# Mutating a minibinder against a transketolase N-terminal domain-containing protein

The target was a transketolase N-terminal domain-containing protein.

Target sequence: MGIGLSFACGVALAGKLDKKDYRVFCSISDAECQEGQTWEAALTARHYRLDNLIAILDRNNSQIDGPTEEIMGLEPLVEKWRAFGWYTIEVDGHDYAQIIRAFEEVLGREGSPKMIICHNVIGKGISFMEGDYRWHHGAPTEEQFKQAMEELEGEIVELS

Starting binder sequence: DFIDIIEKLFEAVDKKDPDNPNPVRLILSGLSPEEAEELKEKYKDKYDIKVKGNVLYFRKKEN

Predicted starting complex, target first:
Amino acid sequence: MGIGLSFACGVALAGKLDKKDYRVFCSISDAECQEGQTWEAALTARHYRLDNLIAILDRNNSQIDGPTEEIMGLEPLVEKWRAFGWYTIEVDGHDYAQIIRAFEEVLGREGSPKMIICHNVIGKGISFMEGDYRWHHGAPTEEQFKQAMEELEGEIVELS
Amino acid sequence: DFIDIIEKLFEAVDKKDPDNPNPVRLILSGLSPEEAEELKEKYKDKYDIKVKGNVLYFRKKEN
Repeated sequence: MGIGLSFACGVALAGKLDKKDYRVFCSISDAECQEGQTWEAALTARHYRLDNLIAILDRNNSQIDGPTEEIMGLEPLVEKWRAFGWYTIEVDGHDYAQIIRAFEEVLGREGSPKMIICHNVIGKGISFMEGDYRWHHGAPTEEQFKQAMEELEGEIVELS
Repeated sequence: DFIDIIEKLFEAVDKKDPDNPNPVRLILSGLSPEEAEELKEKYKDKYDIKVKGNVLYFRKKEN
């Protein structure tokens, strides 16, 4: 296991099925957005209209070799999440007022999962996991996904 | 700071759902086992935290 959005999707779906009124917030990284399983979970969350699921992308922006404003304003990541049917907004991760308004905005919306992309200007390209990410997180197998869902089922019973 | 964001998250949900005793399930992934244990120990007095593999699972303490 290591697919946080897939796990969060299961917890959110269980909340809908059990008619619980909790909301699931899931922190994900830039690296996870490169994994196919993350996008499979995104498609599943949209299909089930999991409006109790909010993902928070902790995106560490640093100075970039090209024009920096193009990266912050032109990142195709926003367009990808919106194309998957997620309500997607961007905030400056160093501006707490923007973060608070983003939380309030997504908490008031129904009918779709939500993505908050937090842009942080801390530590350009510093990722202690970048060299090992594919090996630890790897291409998830169908069995790893099934195991994560089984663990989620036990977790939900305990958390209900 | 990431923990500040978590605290703001819980505050926002509490304002929206003041009568809900435990309205949030927070899931963090991609942490090393060492990072997961460090976070759990650092904040165990404030949140109920479970570790399942490389996933941390937070919710409000029920005291």

Every structure and binding outcome described here was predicted by computation rather than measured.

## Round 1: R25K and E35N

Binder Arg25, on the first strand, packed against target Val11, Tyr22 and Val24. It also hydrogen-bonded to the Leu159 backbone and paired backbones with target Arg23 and Phe25. Binder Glu35, on the second helix, had no steady contact.

The predicted change in binding was a decrease, so the starting design remained the current lead. Lys25 kept the pairing but lost Val24 and Leu159, while Asn35 made no lasting contact. Lysine preserves the charge, but probably could not replace arginine's broad guanidinium group.

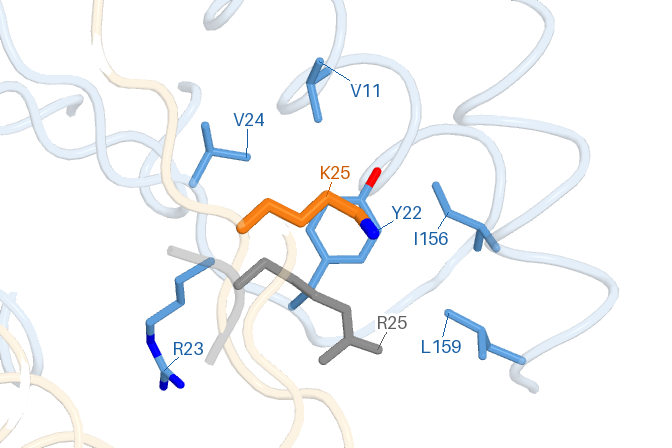
R25K near target Val11, Tyr22, Val24 and Leu159, with the old side chain gray, the new one orange and target residues blue. Throughout, dashed lines are the polar contacts of just the one model drawn; only those that persist from model to model count as bonds in the text.

## Round 2: R59F

Binder Arg59, on the third strand, only grazed target Leu159.

As a result of R59F, predicted affinity decreased, and the mutation was dropped. Phe59 found no steady partner, the binder shifted, and its Asn20 lost a hydrogen bond to target Asp21. Arg59's faint contact does little to explain this.

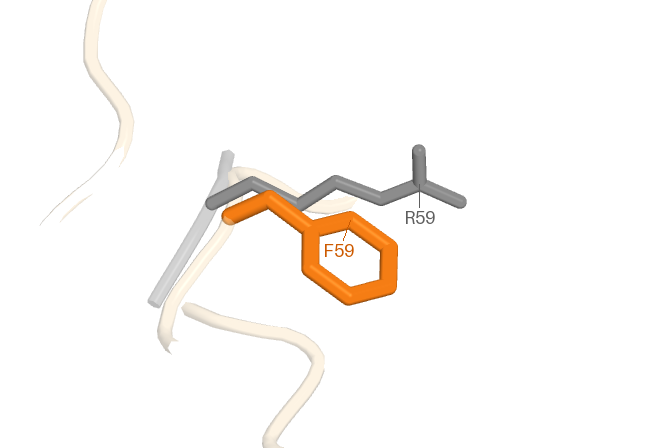
R59F, with the old binder overlaid on the new pose and no target residue close enough to draw.

## Round 3: K8L and N22R

Binder Lys8, on the first helix, lay against target Ile100. Binder Asn22, in the following loop, brushed target Tyr22.

The variant looked like a better binder in the predictions and became the current lead. In a shifted pose, Leu8 packed on target Phe145 and Lys146. Arg22 packed on target Asp21 and Arg23 and formed hydrogen bonds there, despite Arg23's like charge. The greasier helix face or the better-anchored loop could each have helped.

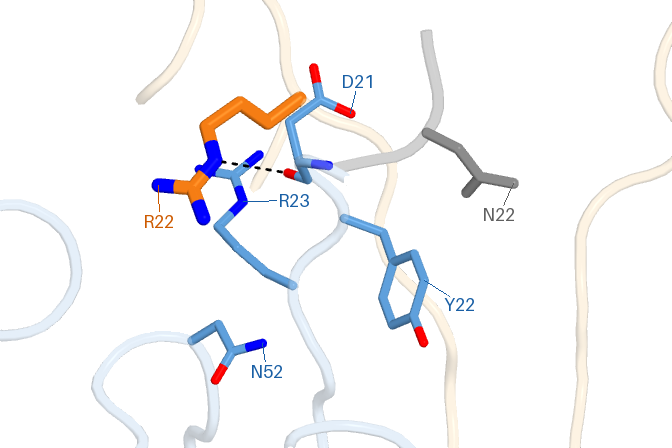
N22R near target Asp21, Tyr22 and Arg23, with the old binder overlaid on the new pose.

## Round 4: G30A and N54H

Both binder positions lay in loops, Gly30 just reaching target Glu32, and Asn54 skimming target Met1 and Ile3.

The computed call was that binding was sharply down, and both mutations were discarded. Ala30 met target Arg134 and His54 met Ile3, but the binder moved and its Phe2 left target Phe25, Ser27 and Phe128. Glycine and asparagine tolerate unusual backbone angles, so either replacement may have strained a loop.

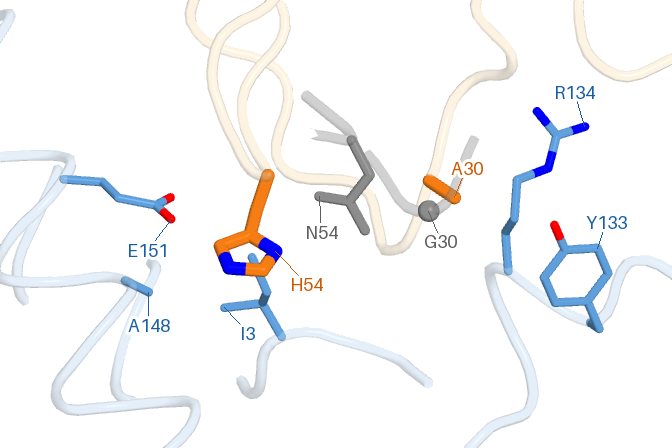
G30A and N54H with target Ile3, Tyr133 and Arg134, the old binder overlaid on the new pose.

## Round 5: F2M, D14N and E37R

On the binder's first helix, Phe2 packed against target Phe25, Ser27, Phe128, Met129 and Tyr133, and Asp14 formed a salt bridge with target Arg23. Binder Glu37, on the second helix, had no steady partner.

According to the modelling, the trio appeared to compromise binding severely, so the current lead stood. The pose shifted, Met2 reached only target Ile126 and Phe128, and neither Asn14 nor Arg37 engaged the target. Losing the aromatic anchor, the salt bridge or both could account for this.

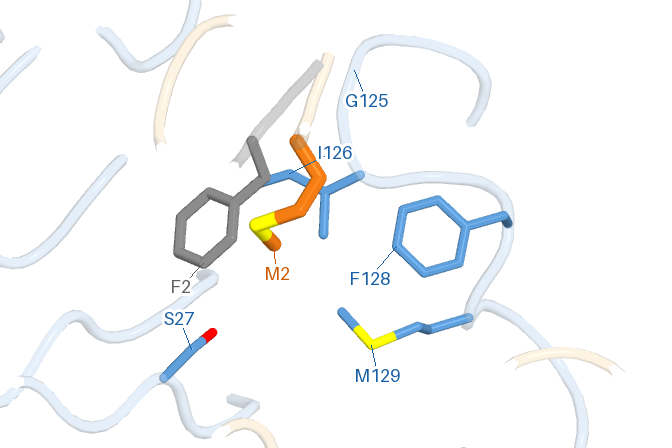
F2M near target Ser27, Ile126, Phe128 and Met129, with the old binder overlaid on the new pose.

## Round 6: P21L and Y57M

Binder Pro21, in a loop, lightly touched target Asp21. Binder Tyr57, on the third strand, rested on target Phe7 and Val11.

The predicted change in binding was a large decrease, and the pair was set aside. The binder took a different pose, with neither new residue in steady contact. Tyrosine's ring may have covered this hydrophobic helix surface better than flexible methionine, though losing proline's rigidity could also have mattered.

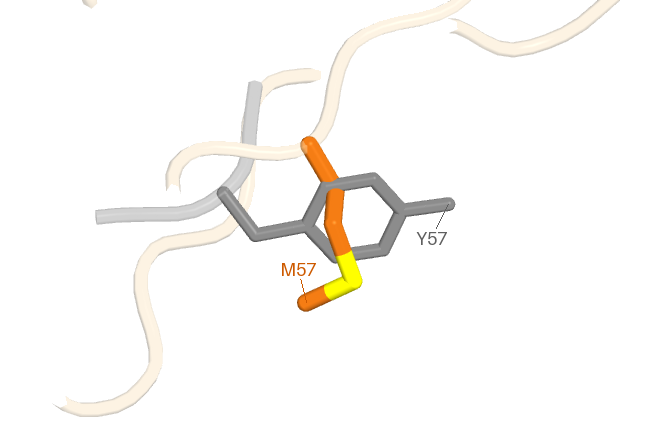
Y57M, with the old binder overlaid on the new pose and no target residue within drawing range.

## Round 7: V55T

Binder Val55, on the third strand, packed against target Ile3, Gly4 and Phe7.

With V55T, modelled affinity decreased, so valine stayed. Thr55 held none of these contacts, and the pose shifted. Threonine swaps one of valine's methyl groups for a hydroxyl, which likely suited this nonpolar patch less well.

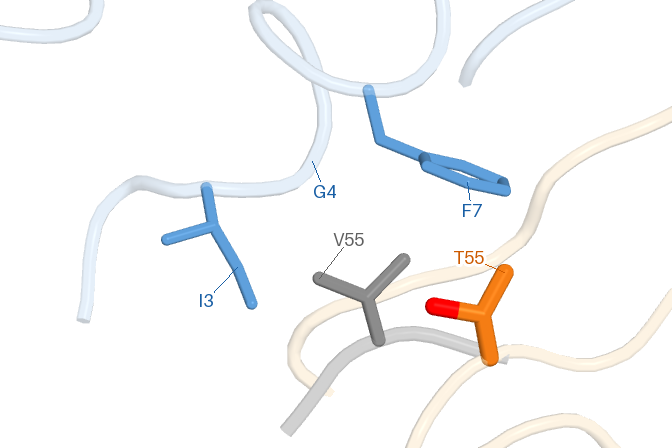
V55T beside target Ile3, Gly4 and Phe7.

## Round 8: A12T, K15R and K16I

All three sat on the binder's first helix. Ala12 touched target Met149, Lys15 had no steady partner, and Lys16 formed a salt bridge with target Glu104.

This variant was predicted to be a better binder and took over as the current lead. In a different pose, Thr12 and Arg15 packed on target Phe145, and Arg15 formed a salt bridge with Glu142. Ile16 settled against target Ile100, Phe103, Glu104 and Leu107. Covering that largely hydrophobic surface plausibly outweighed the lost salt bridge, although the mutations' separate shares were unresolved.

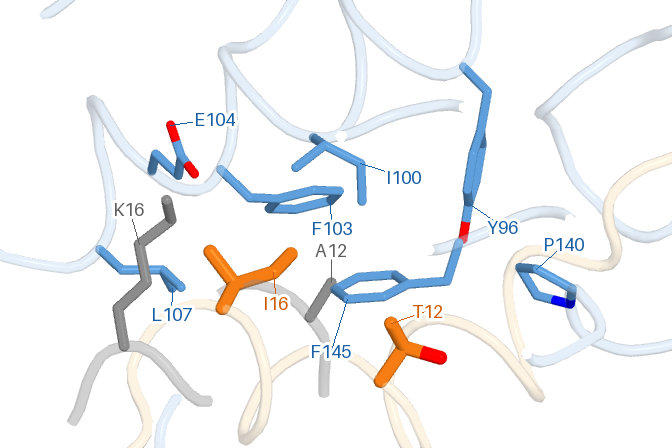
K16I and A12T with target Ile100, Phe103, Glu104, Leu107 and Phe145, the old binder overlaid on the new pose.

## Round 9: I3F

Binder Ile3, early in the first helix, packed on target Tyr96 and Ile126.

The prediction for I3F put binding far down, and isoleucine was retained. Phe3 made no steady contact, and as the pose shifted, binder Ser29 lost its backbone pairing with target Ser27. The ring was perhaps too bulky for the space isoleucine had occupied.

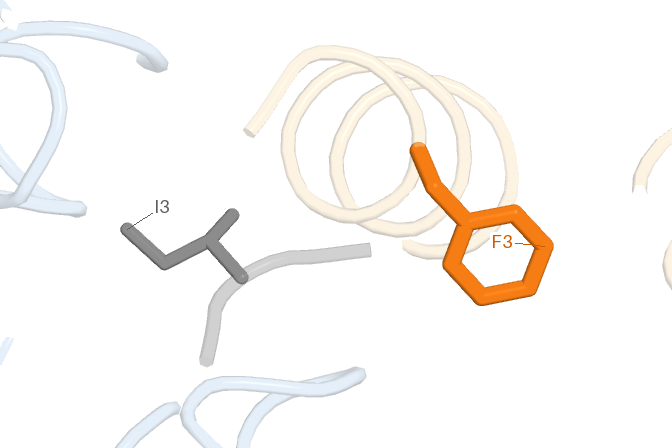
I3F, with the old binder overlaid on the new pose and no target residue near enough to show.

## Round 10: D1V, V13T and L26M

The binder's N-terminal Asp1 touched target His137. Its Val13, on the first helix, packed on target Phe25 and Leu107, and its Leu26, on the first strand, also met Phe25.

In the calculations, this set appeared to compromise binding, and it was not kept. The pose shifted, Val1 merely grazed target His94, Thr13 lost steady contact, and Met26 only brushed Phe25. Looser hydrophobic packing around Phe25 was a plausible cause, but no single mutation could be blamed.

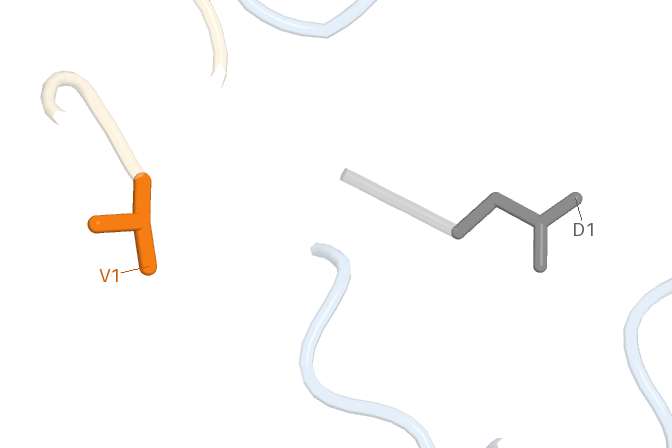
D1V, with the old binder overlaid on the new pose and no target residue close enough to appear.

## Round 11: I16K

This mutation restored the binder's original lysine where Ile16 packed against target Ile100, Phe103, Glu104 and Leu107.

The computed change in binding was a large decrease, so Ile16 stayed. In a shifted pose, Lys16 touched only Leu107 and did not regain the Glu104 salt bridge. This reversal isolated one mutation from round 8 and suggested that hydrophobic packing served better here than a positive charge.

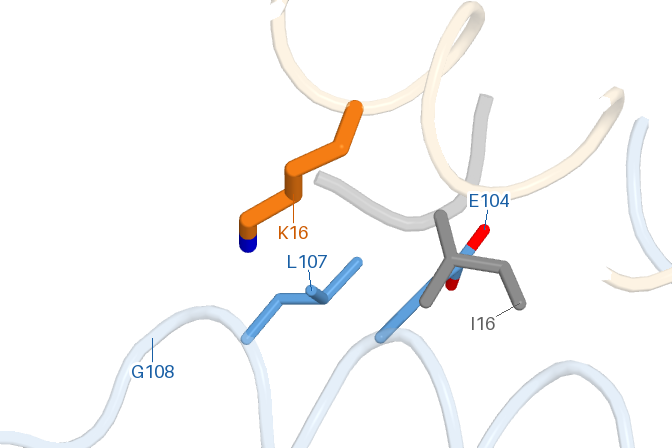
I16K near target Glu104, Leu107 and Gly108, with the old binder overlaid on the new pose.

## Round 12: P23R

Binder Pro23, just before the first strand, packed on target Asp21 and Tyr22 and shared a backbone hydrogen bond with target Arg23.

As a result of P23R, predicted affinity increased, making this variant the current lead. The new arginine kept those contacts and added a salt bridge to target Asp21, the likeliest source of the gain. The pose also shifted, bringing binder Phe2 onto target Asp58 and binder Ile5 onto target Gly93 and Ile99.

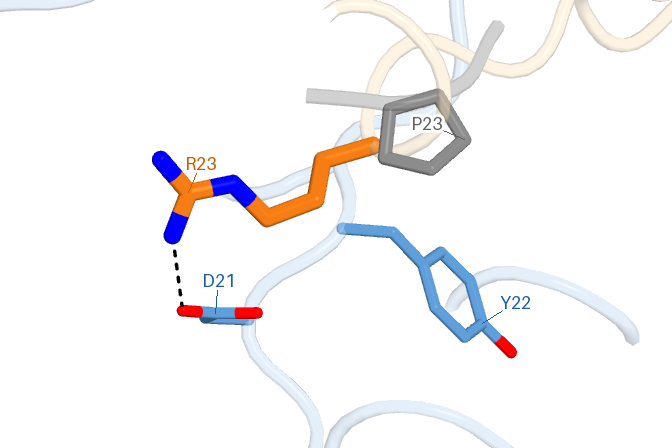
P23R beside target Asp21 and Tyr22.

## Round 13: L9A and P18A

Binder Leu9, on the first helix, packed against target Phe25 and Phe103. Binder Pro18, in the next loop, had no steady contact.

The modelled variant looked like a far worse binder than the current lead and was rejected. Ala9 kept Phe103 but lost Phe25, and Ala18 stayed unengaged. Alanine was probably too short to span both rings, although a more flexible loop may have contributed.

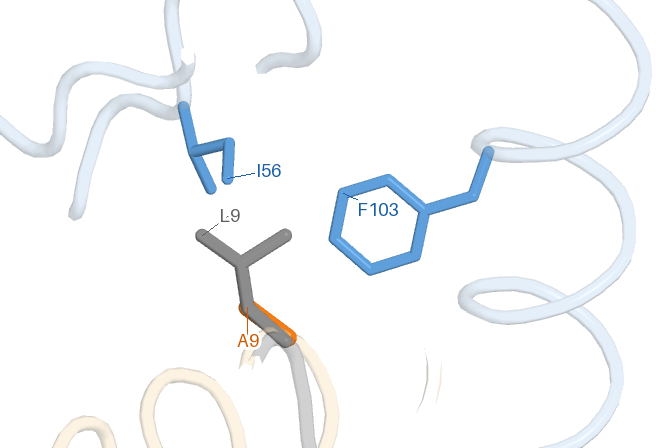
L9A near target Ile56 and Phe103, with the old binder overlaid on the new pose.

## Round 14: N54E

Binder Asn54, in the loop before the third strand, now had no steady target contact.

The computed call was that binding was essentially flat, and the current lead was unchanged. Glu54 only skimmed target Met1, so its charge apparently had little to act on. This tolerance hinted that round 4's decline came from G30A or from histidine specifically, though the pose had since changed.

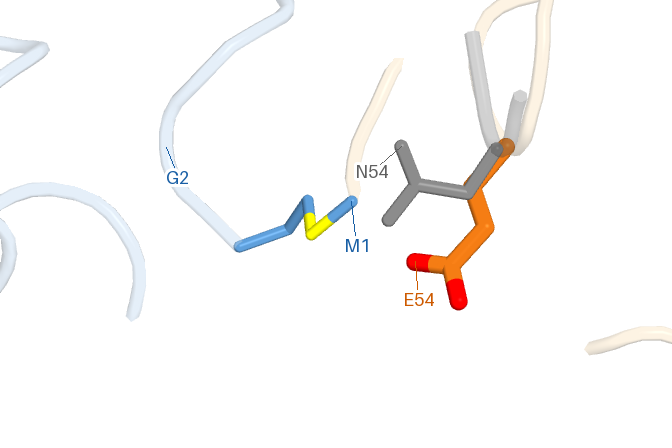
N54E near target Met1 and Gly2.

## Round 15: P18A, S29I and V55T

Binder Pro18 had no steady partner, and binder Val55 packed on target Gly4. Binder Ser29, on the first strand, paired backbones with target Ser27 and hydrogen-bonded to Glu32.

According to the predictions, the combination appeared to weaken binding, and none of it was carried forward. Ala18 remained unengaged and Thr55 touched target Phe7. Ile29 lost Glu32 and took up the contacts previously made by binder Ile27, including target Phe7, Ala8 and Val11, suggesting that the strand had slipped. V55T had already lowered predicted binding alone, so the slip need not have been the whole cause.

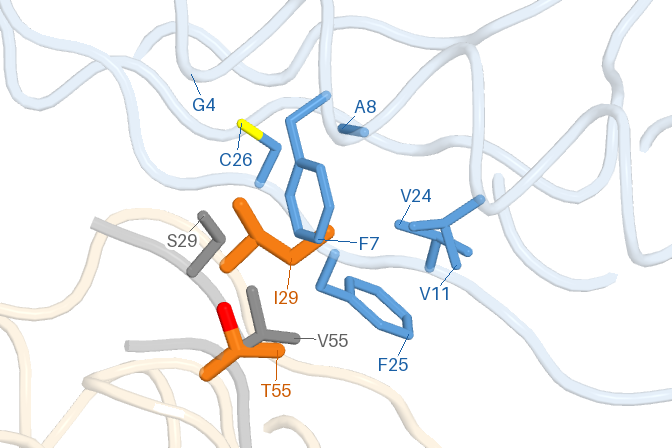
S29I and V55T with target Phe7, Ala8, Val11, Val24 and Cys26, the old binder overlaid on the new pose.

## Round 16: E38N

Binder Glu38, on the second helix, made no steady contact with the target.

The predicted change in binding was negligible, and the current lead was kept. Asn38 was equally unengaged, as expected for a polar swap outside the interface. New contacts elsewhere, from binder Asp4 to target Ala139 and binder Thr12 to target Phe145, brought no clear benefit.

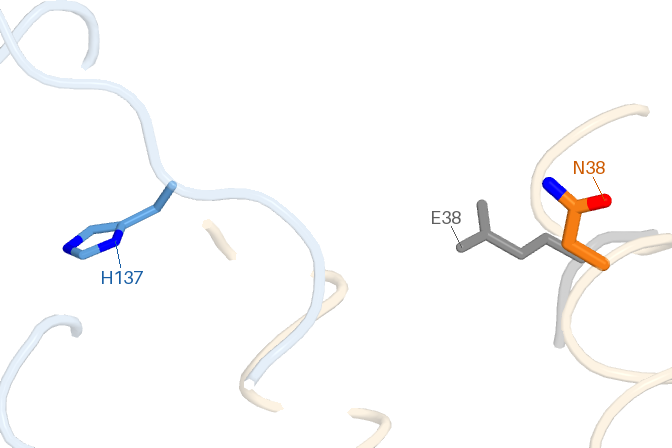
E38N with target His137.

## Round 17: R25I

Binder Arg25 now packed on target Tyr22 and Val24, still pairing backbones with target Arg23 and Phe25.

With R25I, predicted affinity decreased steeply, so arginine stayed. Ile25 kept the pairing and Tyr22 but lost Val24, as lysine had in round 1, and the pose shifted. Neither replacement seemed able to match arginine's reach across this surface.

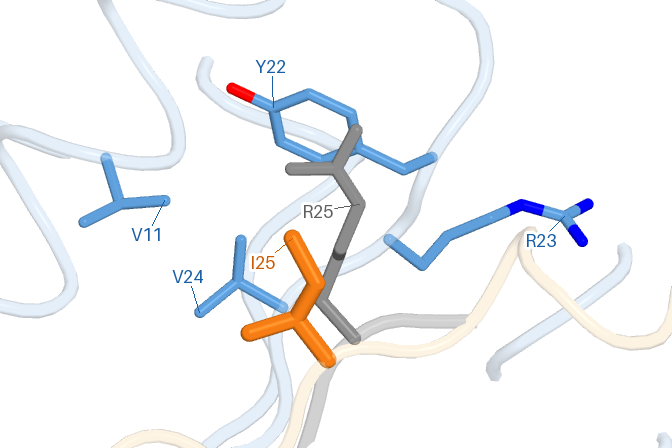
R25I beside target Val11, Tyr22, Arg23 and Val24.

## What the target wants from a binder

The best design came from round 12 and carried K8L, A12T, K15R, K16I, N22R and P23R. It was predicted to bind far better than the starting design, with a confidently modelled interface.

Final binder sequence: DFIDIIELLFETVDRIDPDNPRRVRLILSGLSPEEAEELKEKYKDKYDIKVKGNVLYFRKKEN

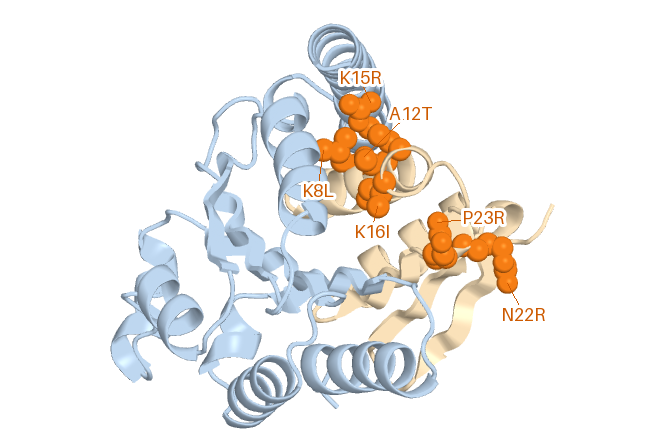
The final complex, with the target pale blue, the binder pale orange and side chains that differ from the start as orange spheres.

The predictions favor a binder strand that pairs, through positions 23, 25, 27 and 29, with target Arg23, Phe25 and Ser27. Along it, they favor arginine at 23 for target Asp21 and arginine at 25 for Tyr22 and Val24. Binder Ile27 against target Phe7, Ala8 and Val11, and binder Ser29 bonded to target Glu32, completed this edge. Nearby, binder Val55 and Tyr57 supplied nonpolar cover for target Gly4, Phe7 and Val11.

The predictions also favor a largely hydrophobic face on the first helix. Binder Phe2 sat against target Ile56, Leu57 and Asp58, while binder Ile5, Leu8, Leu9, Thr12 and Ile16 together covered target Phe25, Tyr96, Ile99, Ile100, Phe103 and Leu107. Binder Arg15 added a salt bridge to target Glu104.

Single mutations argue against phenylalanine at binder positions 3 or 59, lysine at 16, isoleucine at 25 and threonine at 55. Combined mutations suggest, less firmly, keeping Phe2, Leu9, Ser29 and Tyr57. Polar swaps at binder positions 38 and 54 left predicted binding about the same.